Biochemist: The target, a DUF3887 domain-containing protein, presents a strand edge with backbone groups to satisfy, flanked by hydrophobic patches and acidic side chains. How does a 75-residue minibinder serve all three?

The target sequence is MKHIALAIALTAPGLAFAQSCPPSTSADLPVFEAAKAAFLKTDYKAFANLVDDYIPTIDDQFEALFGPLDALGPRGFDRCRTVLQRRETPGFAQELILFFPKGSTVPLALHLVGVEADGEVRMLEFTYNTAISEVLEGLH

The starting binder is MPPDSDFWFISAGFVEELLEHKGLSEEDRRRLQEIWDAFTRLSGADDPEARREKRRLRREFHSLVREILAALAAQ

In silico complex, binder last:
């Protein structure tokens, strides 16, 4: 159970330093940092809540979206690297992150897309793939 | 061909909010609706041809969202 004081003091619940995906830059966005921290911990329910509150409550949809990740990284991830942070006017944001599964040399690419509304960036979409070129098709 | 672990999710709530946006032109509303309808028709399909079409629709969606956001900012 998370304490309200921790949520106020930190952008990520108690895990900010050890689980961020460096490098940290002035282009960091709180919603993307929270998503990356959750993904690194394999806390896919927390990750999904950042995109759409409905995902965690529909077991079949959740399993279809996140079940394959258990096969791709059954022991979780050692580390992650943010390899692209792109801010486009007027308020389209993208990040590409590599997650490195324990015991594997093949990184998993995560692509996050957000849009700015009312002064806040909201998550719009995500995709992941071990074929990084497939994720790169969505970058311009 | 690389492995087809192409898992993609778009927030339906966001698309609905954008379609209801007062600044959205009728042309952009129609284009966005067409892409969303096409994606919806393919949402349960996972054969290679359906996956290619979903990737194409994703690229079109990103391009359209960029155009829409730029147009809204110009207002």
């Amino acid at each position: 159970m998370k304490h309200i004081a921790l949520a106020i003091a930190l952008t990520a619940p108690g895990l900010a330093f050890a689980q961020s995906c460096p490098p940290s830059t002035s282009a960091d966005l709180p919603v993307f940092e929270a998503a990356k921290a959750a993904f690194l911990k394999t806390d896919y329910k927390a990750f999904a809540n950042l995109v759409d509150d409905y995902i965690p409550t529909i077991d079949d949809q959740f399993e279809a979206l996140f079940g394959p990740l258990d096969a791709l990284g059954p022991r979780g991830f050692d580390r992650c690297r943010t390899v692209l942070q792109r801010r486009e006017t007027p308020g389209f944001a993208q990040e590409l992150i590599l997650f490195f599964p324990k015991g594997s040399t093949v990184p998993l690419a995560l692509h996050l897309v957000g849009v700015e509304a009312d002064g806040e960036v909201r998550m719009l979409e995500f995709t992941y793939n071990t074929a990084i070129s497939e994720v790169l098709e969505g970058l311009h | 061909m690389p492995p087809d672990s192409d898992f993609w999710f778009i927030s339906a709530g966001f698309v609905e909010e954008l379609l209801e946006h007062k600044g959205l032109s009728e042309e952009d509303r129609r284009r966005l609706q067409e892409i969303w309808d096409a994606f919806t028709r393919l949402s349960g399909a996972d054969d290679p041809e359906a996956r290619r079409e979903k990737r194409r629709l994703r690229r079109e969606f990103h391009s359209l969202v960029r155009e829409i956001l730029a147009a809204l900012a110009a207002q």

Structural biologist: It pairs its own strand with that edge and lays two helices alongside. Every structure and outcome here is a computed view of the interface, with no laboratory measurement behind it.

Biochemist: Does D6E+F7G+V65M send predicted binding up, down or nowhere?

Structural biologist: Up, by a large margin, so this becomes the working design. In the binder's strand, Glu6 packs against target Asn129, whereas Asp6 sat near the like-charged target Glu134. Gly7 gives up the ring contacts with target Pro68 and Tyr128 but keeps the backbone pairing with Tyr128. In the third helix, Met65 retains valine's contact with target Phe92 and also reaches Leu124. Reduced repulsion and fuller packing may both help, but the substitutions share the credit.

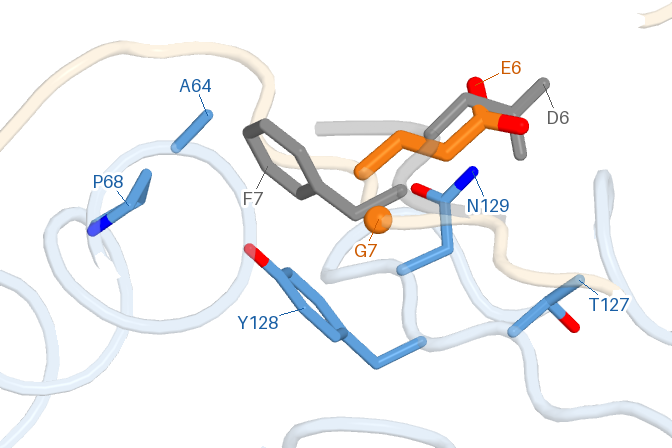
F7G and D6E near target Pro68, Tyr128 and Asn129, with old side chains gray, new ones orange and target residues blue. In every panel, a dashed line is a polar contact in that particular model; some don't hold up in repeat predictions, and the text doesn't count them.

Biochemist: Should R59M+F61N count as a predicted gain in binding?

Structural biologist: No, it is a large loss. Both lie in the binder's third helix. Met59 rests against target His140 as arginine did, but Asn61 only grazes target Leu124, where phenylalanine packed. A small polar amide is probably poor cover for leucine, though the lost charge could matter too.

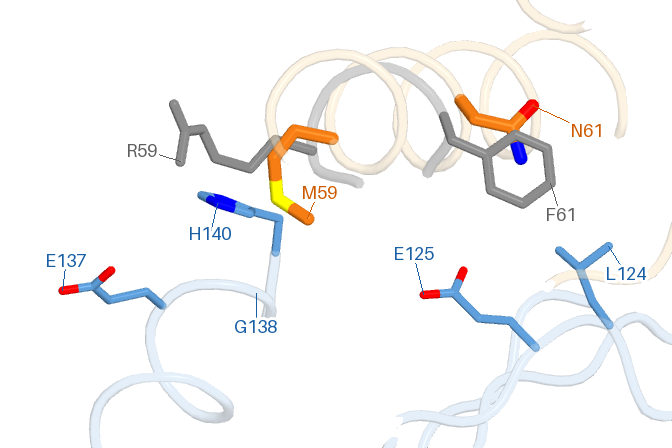
R59M and F61N beside target Leu124, Glu137 and His140.

Biochemist: Is W8K+F9W+S11I expected to enhance affinity, reduce it or leave it alone?

Structural biologist: Reduce it severely, with no reliable binding mode emerging. In the working design, Trp8 lies against target Glu125 and Thr127, Phe9 fits among target Val51, Leu65 and Phe126, and Ser11 pairs its backbone with target Leu124. Removing one ring and enlarging its neighbors may disrupt that strand pairing, but I cannot describe the new contacts.

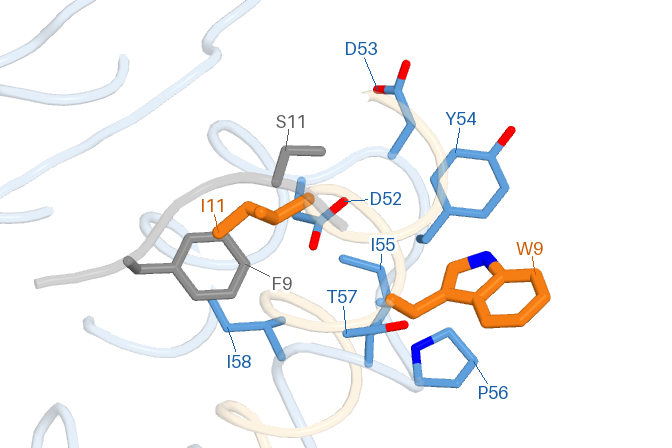
F9W and S11I, laid onto the earlier design's pose, near target Asp52, Tyr54, Ile55 and Ile58.

Biochemist: Does S5N+R51L+L69R undermine the working design's predicted binding?

Structural biologist: Yes, and the pose shifts. The binder's Asn5 hydrogen-bonds to target Asn129 and Thr130 but loses serine's contact with Leu72. Its Leu51 finds no steady partner, where arginine brushed target Asn129. Its Arg69 forms a salt bridge with target Glu88, but abandons leucine's packing on Pro90 and Val115. The new polar contacts apparently fail to repay the lost packing.

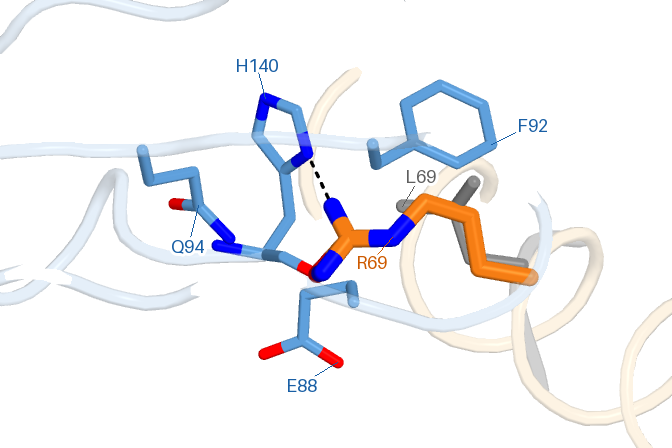
L69R near target Glu88, Phe92 and His140, with the old binder laid onto the new pose.

Biochemist: Up, down or flat for D4P+S5I, as modelled?

Structural biologist: Up, and both substitutions carry forward. In the loop before the binder's strand, Pro4 settles against target Ala131, which aspartate only skimmed. Ile5 keeps serine's contact with target Leu72 and the backbone hydrogen bonds to Thr130. Proline may steady the loop while isoleucine offers leucine a more hydrophobic partner, though their effects are not separated.

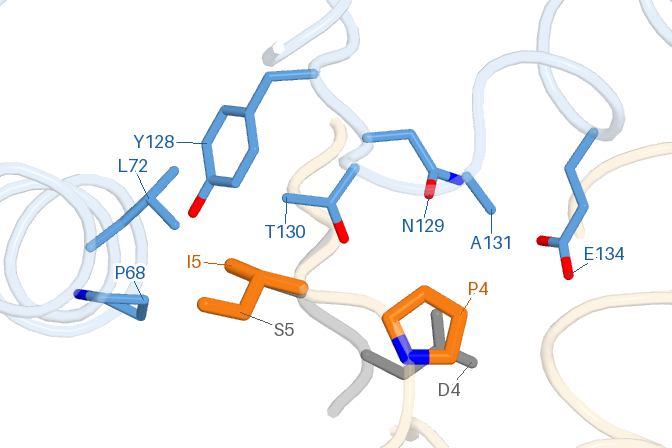
D4P and S5I beside target Leu72, Thr130 and Ala131.

Biochemist: Is S11Q+A12D+A70E predicted to gain binding?

Structural biologist: No, it loses heavily. The binder's Gln11 still pairs with target Leu124, Asp12 has no steady contact, like the alanine before it, and Glu70 still touches target Pro90. Elsewhere, binder Met65 loses target Leu124. Adding carboxylates near an acidic surface may be costly, but the contacts do not identify a culprit.

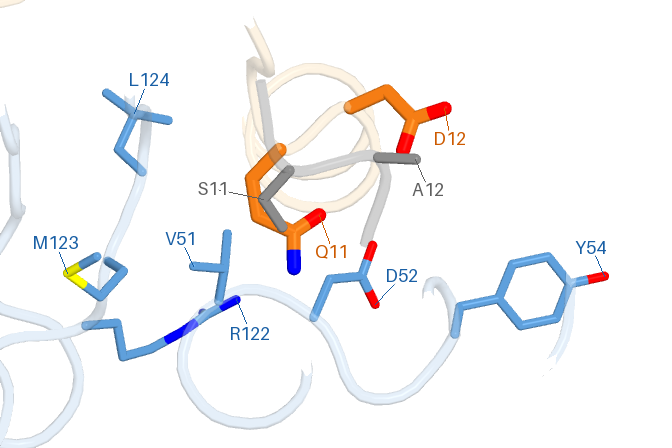
S11Q and A12D near target Asp52, Tyr54 and Leu124.

Biochemist: How would you categorise the expected affinity effect of R51Y?

Structural biologist: Affinity-reducing. In the working design, Arg51 in the third helix now forms a salt bridge with target Glu134, which tyrosine hardly reaches. Binder Phe61 also loses contact with target Glu125. The substitution is responsible, but that does not establish the missing bridge as the reason.

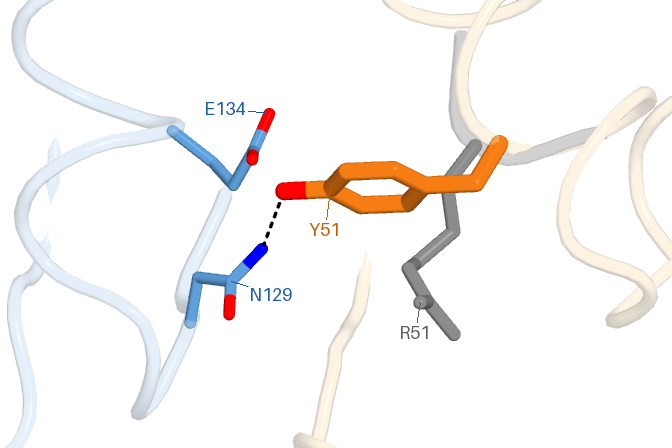
R51Y beside target Asn129 and Glu134.

Biochemist: Does F14Q+E17N+A73V compromise the modelled binding?

Structural biologist: Yes, badly, and its placement is too uncertain to read. In the working design's first helix, Phe14 covers target Val115, Arg122 and Leu124, while Glu17 pairs with Arg122. In the third, Ala73 touches target Pro90. Losing both a hydrophobic ring and a charge pair is a plausible cause, although the bulkier valine may contribute.

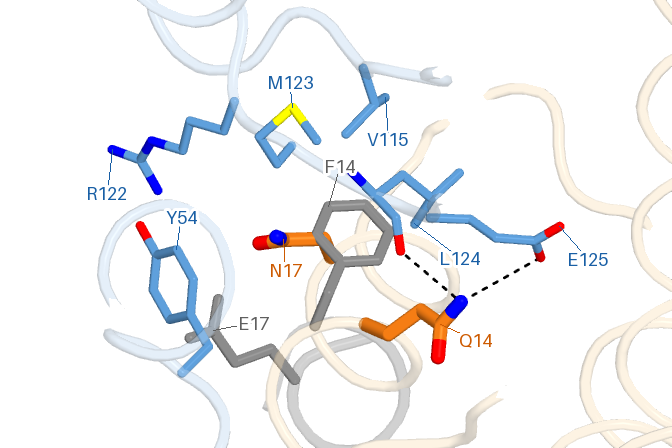
F14Q and E17N near target Val115, Arg122 and Leu124.

Biochemist: Which way does predicted binding move with I5L+R55Y?

Structural biologist: Down. The binder's Leu5 spreads beyond target Leu72 to the target's Pro68, Leu69 and Tyr128. In the binder's third helix, however, Tyr55 offers just a hydrogen bond to target Glu134, where arginine bridged both Glu134 and Glu137. I suspect the lost charge pairing outweighs any benefit from wider packing.

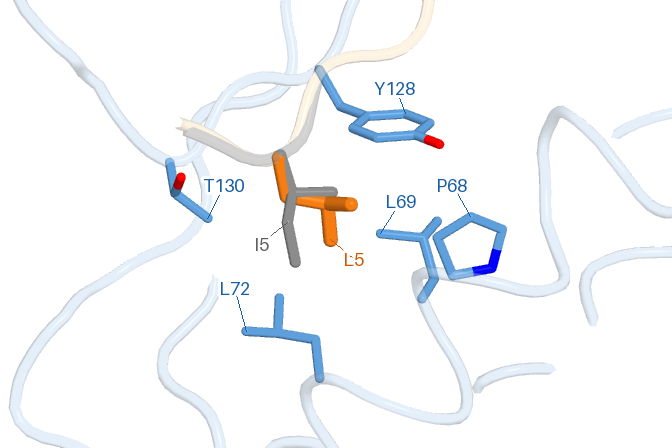
I5L among target Pro68, Leu69, Leu72 and Tyr128.

Biochemist: Would you call I10M+E16D+R55H a gain-of-binding mutant in the predictions?

Structural biologist: No, it suffers a large loss. The binder's Met10 packs against target Glu125 as isoleucine did, and position 16 has no steady partner with either acid. Its His55 scarcely reaches target Glu134 and misses Glu137. Shorter and mostly neutral, histidine seems a poor stand-in for arginine here, though it is not tested alone.

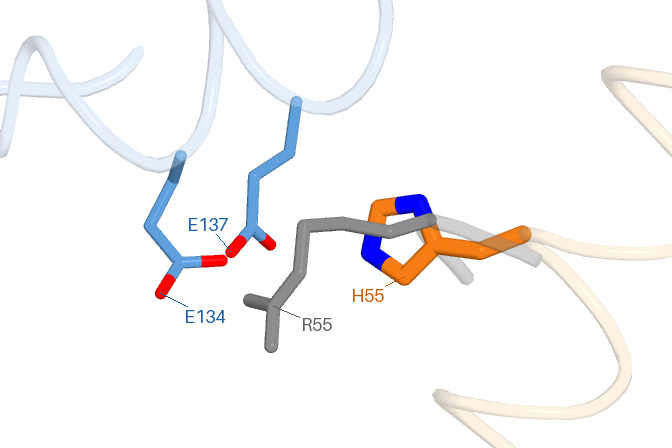
R55H beside target Glu134 and Glu137.

Biochemist: Does R55N+A70L come out as enhancing, reducing or neutral for computed affinity?

Structural biologist: Reducing. The binder's Leu70 touches target Pro90, as alanine already did, while Asn55 only brushes target Glu134 and Glu137. Tyrosine, histidine and asparagine all forfeit those salt bridges, and all appear in poorer mutants. That suggests a need for a long, positive side chain, although each comes with other substitutions.

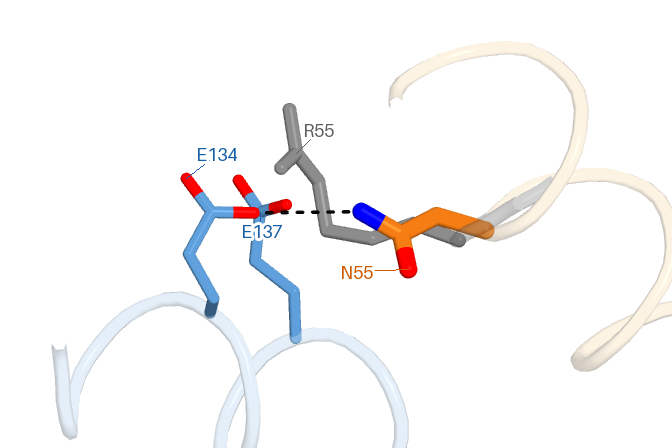
R55N beside target Glu134 and Glu137.

Biochemist: Does F14W undercut what the working design is predicted to do well?

Structural biologist: Yes, it does. The binder's Trp14 meets the same target residues as phenylalanine, Val115, Arg122 and Leu124, while binder Phe61 loses target Glu125. The larger ring finds no new partner and may disturb the neighboring packing, so this patch seems better suited to phenylalanine.

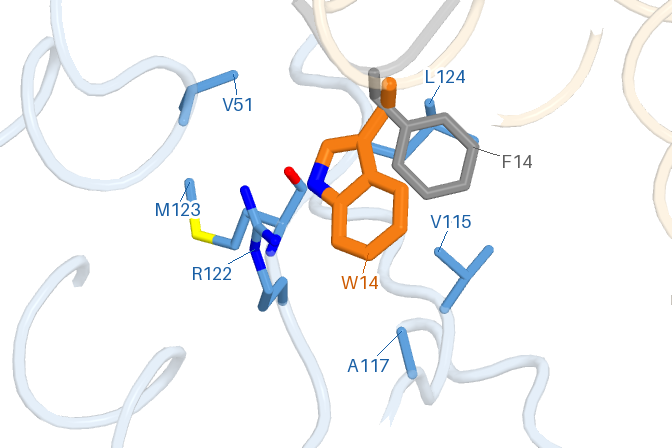
F14W against target Val115, Arg122 and Leu124.

Biochemist: Up, down or flat in predicted binding for R51W?

Structural biologist: Roughly flat, so the working design keeps Arg51. The binder's Trp51 loses the bridge to target Glu134 and makes no steady contact, while binder Ile5 picks up target Pro68 and Glu6 hydrogen-bonds to target Asn129. That bridge therefore looks dispensable, and the contacts do not clearly explain why tyrosine fares worse than tryptophan.

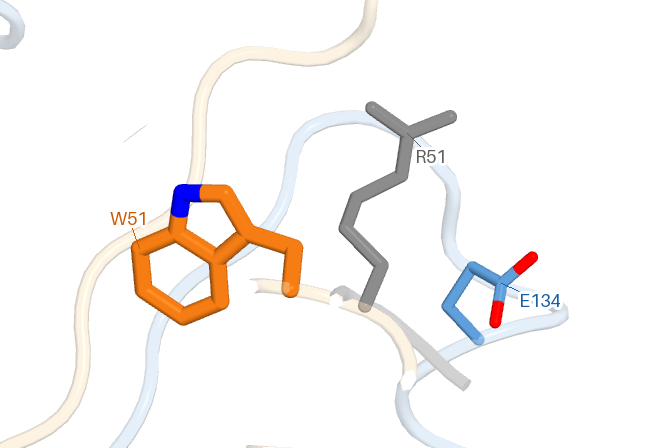
R51W near target Glu134.

Biochemist: Is a gain in binding expected from I10E+R58M?

Structural biologist: No, a large loss, with no dependable pose. The working design's Ile10 lies against target Glu125, so glutamate there would confront a like charge. Its Arg58 hydrogen-bonds to target His111 and packs on Thr127, and methionine cannot donate that bond. Either change could be damaging.

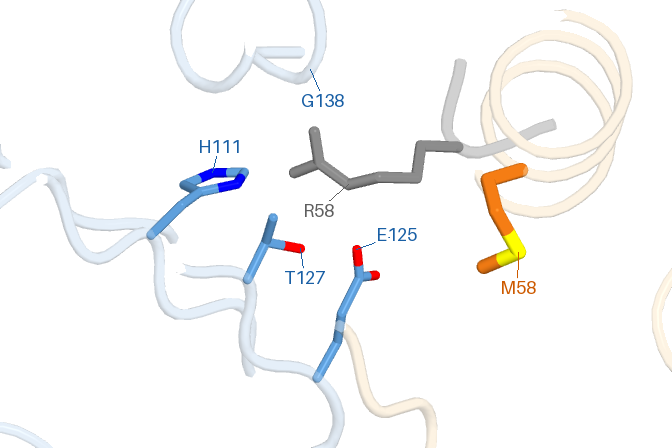
R58M near target His111, Glu125 and Thr127.

Biochemist: Where does E16R+R58H+R66Q fall for predicted affinity?

Structural biologist: It is strongly affinity-reducing. The binder's Arg16 just grazes target Tyr54, where glutamate had no steady partner. Its His58 bonds to target Glu125 in place of arginine's contacts with His111 and Thr127. Its Gln66 keeps target Phe92 but loses the salt bridge to Glu88 and the hydrogen bond to the His140 backbone. Stripping these arginines from the third helix is the likeliest cost.

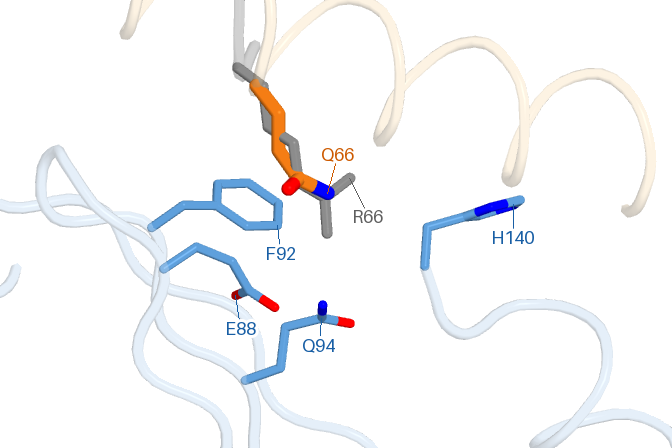
R66Q near target Glu88, Phe92 and His140.

Biochemist: Does R59K+R66K erode the predicted binding?

Structural biologist: Yes, greatly, even with the charges preserved. The binder's Lys59 packs against target His140, which arginine only skirted, and Lys66 retains target Glu88, Phe92 and His140. Elsewhere, binder Arg55 loses its bridge to target Glu137. Arginine's broad, flat guanidinium may fit better than lysine's amine, but the contacts explain little of so large a drop.

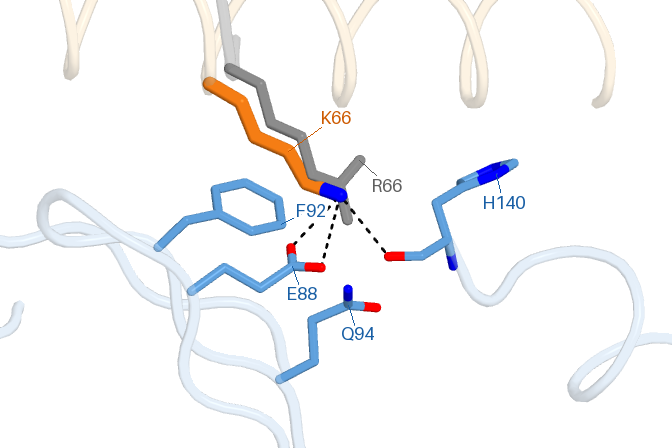
R66K near target Glu88, Phe92 and His140.

Biochemist: And does E16R alone take computed binding up, down or nowhere?

Structural biologist: Up, so it joins the working design. Neither glutamate nor arginine at this position in the binder's first helix makes a steady target contact, so direct contacts do not explain the gain. Reversing the charge may improve longer-range attraction to an acidic target. It also suggests that E16R+R58H+R66Q suffers from its other substitutions.

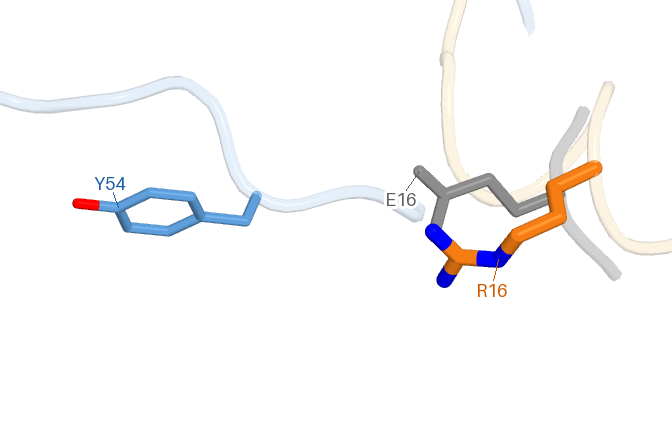
E16R near target Tyr54.

Biochemist: Which design is best overall?

Structural biologist: That one, carrying D4P+S5I+D6E+F7G+E16R+V65M. Its predicted binding is far better than the starting binder's, and its interface is modelled with confidence.

Its sequence is MPPPIEGWFISAGFVRELLEHKGLSEEDRRRLQEIWDAFTRLSGADDPEARREKRRLRREFHSLMREILAALAAQ

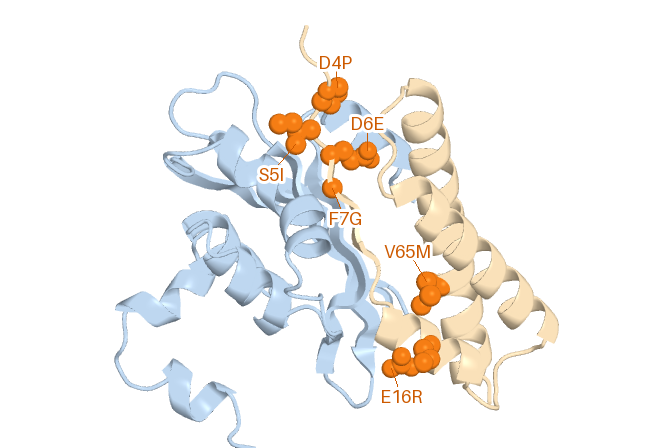
The final complex, with the target pale blue, the binder pale orange and side chains that differ from the start as orange spheres.

Biochemist: So what does this target want from a binder?

Structural biologist: The predictions favor backbone pairing from binder Ile5, Gly7, Phe9 and Ser11 to target Thr130, Tyr128, Phe126 and Leu124, with aromatic side chains at binder positions 8 and 9 and a nonpolar Pro4 and Ile5 leading in. They favor hydrophobic cover from binder Phe14, Phe61, Met65 and Leu69 over target Phe92, Val115 and Leu124.

Around that core, they favor binder Arg55 facing target Glu134 and Glu137, Arg66 facing target Glu88, and Glu17 facing target Arg122, with arginine also at binder positions 16, 58 and 59. They disfavor enlarging Phe14, putting polar groups in the hydrophobic core, adding acids near the target's carboxylates, and assuming lysine can replace arginine. Most of these preferences rest on combined substitutions, so they are firmer as a pattern than at any single position.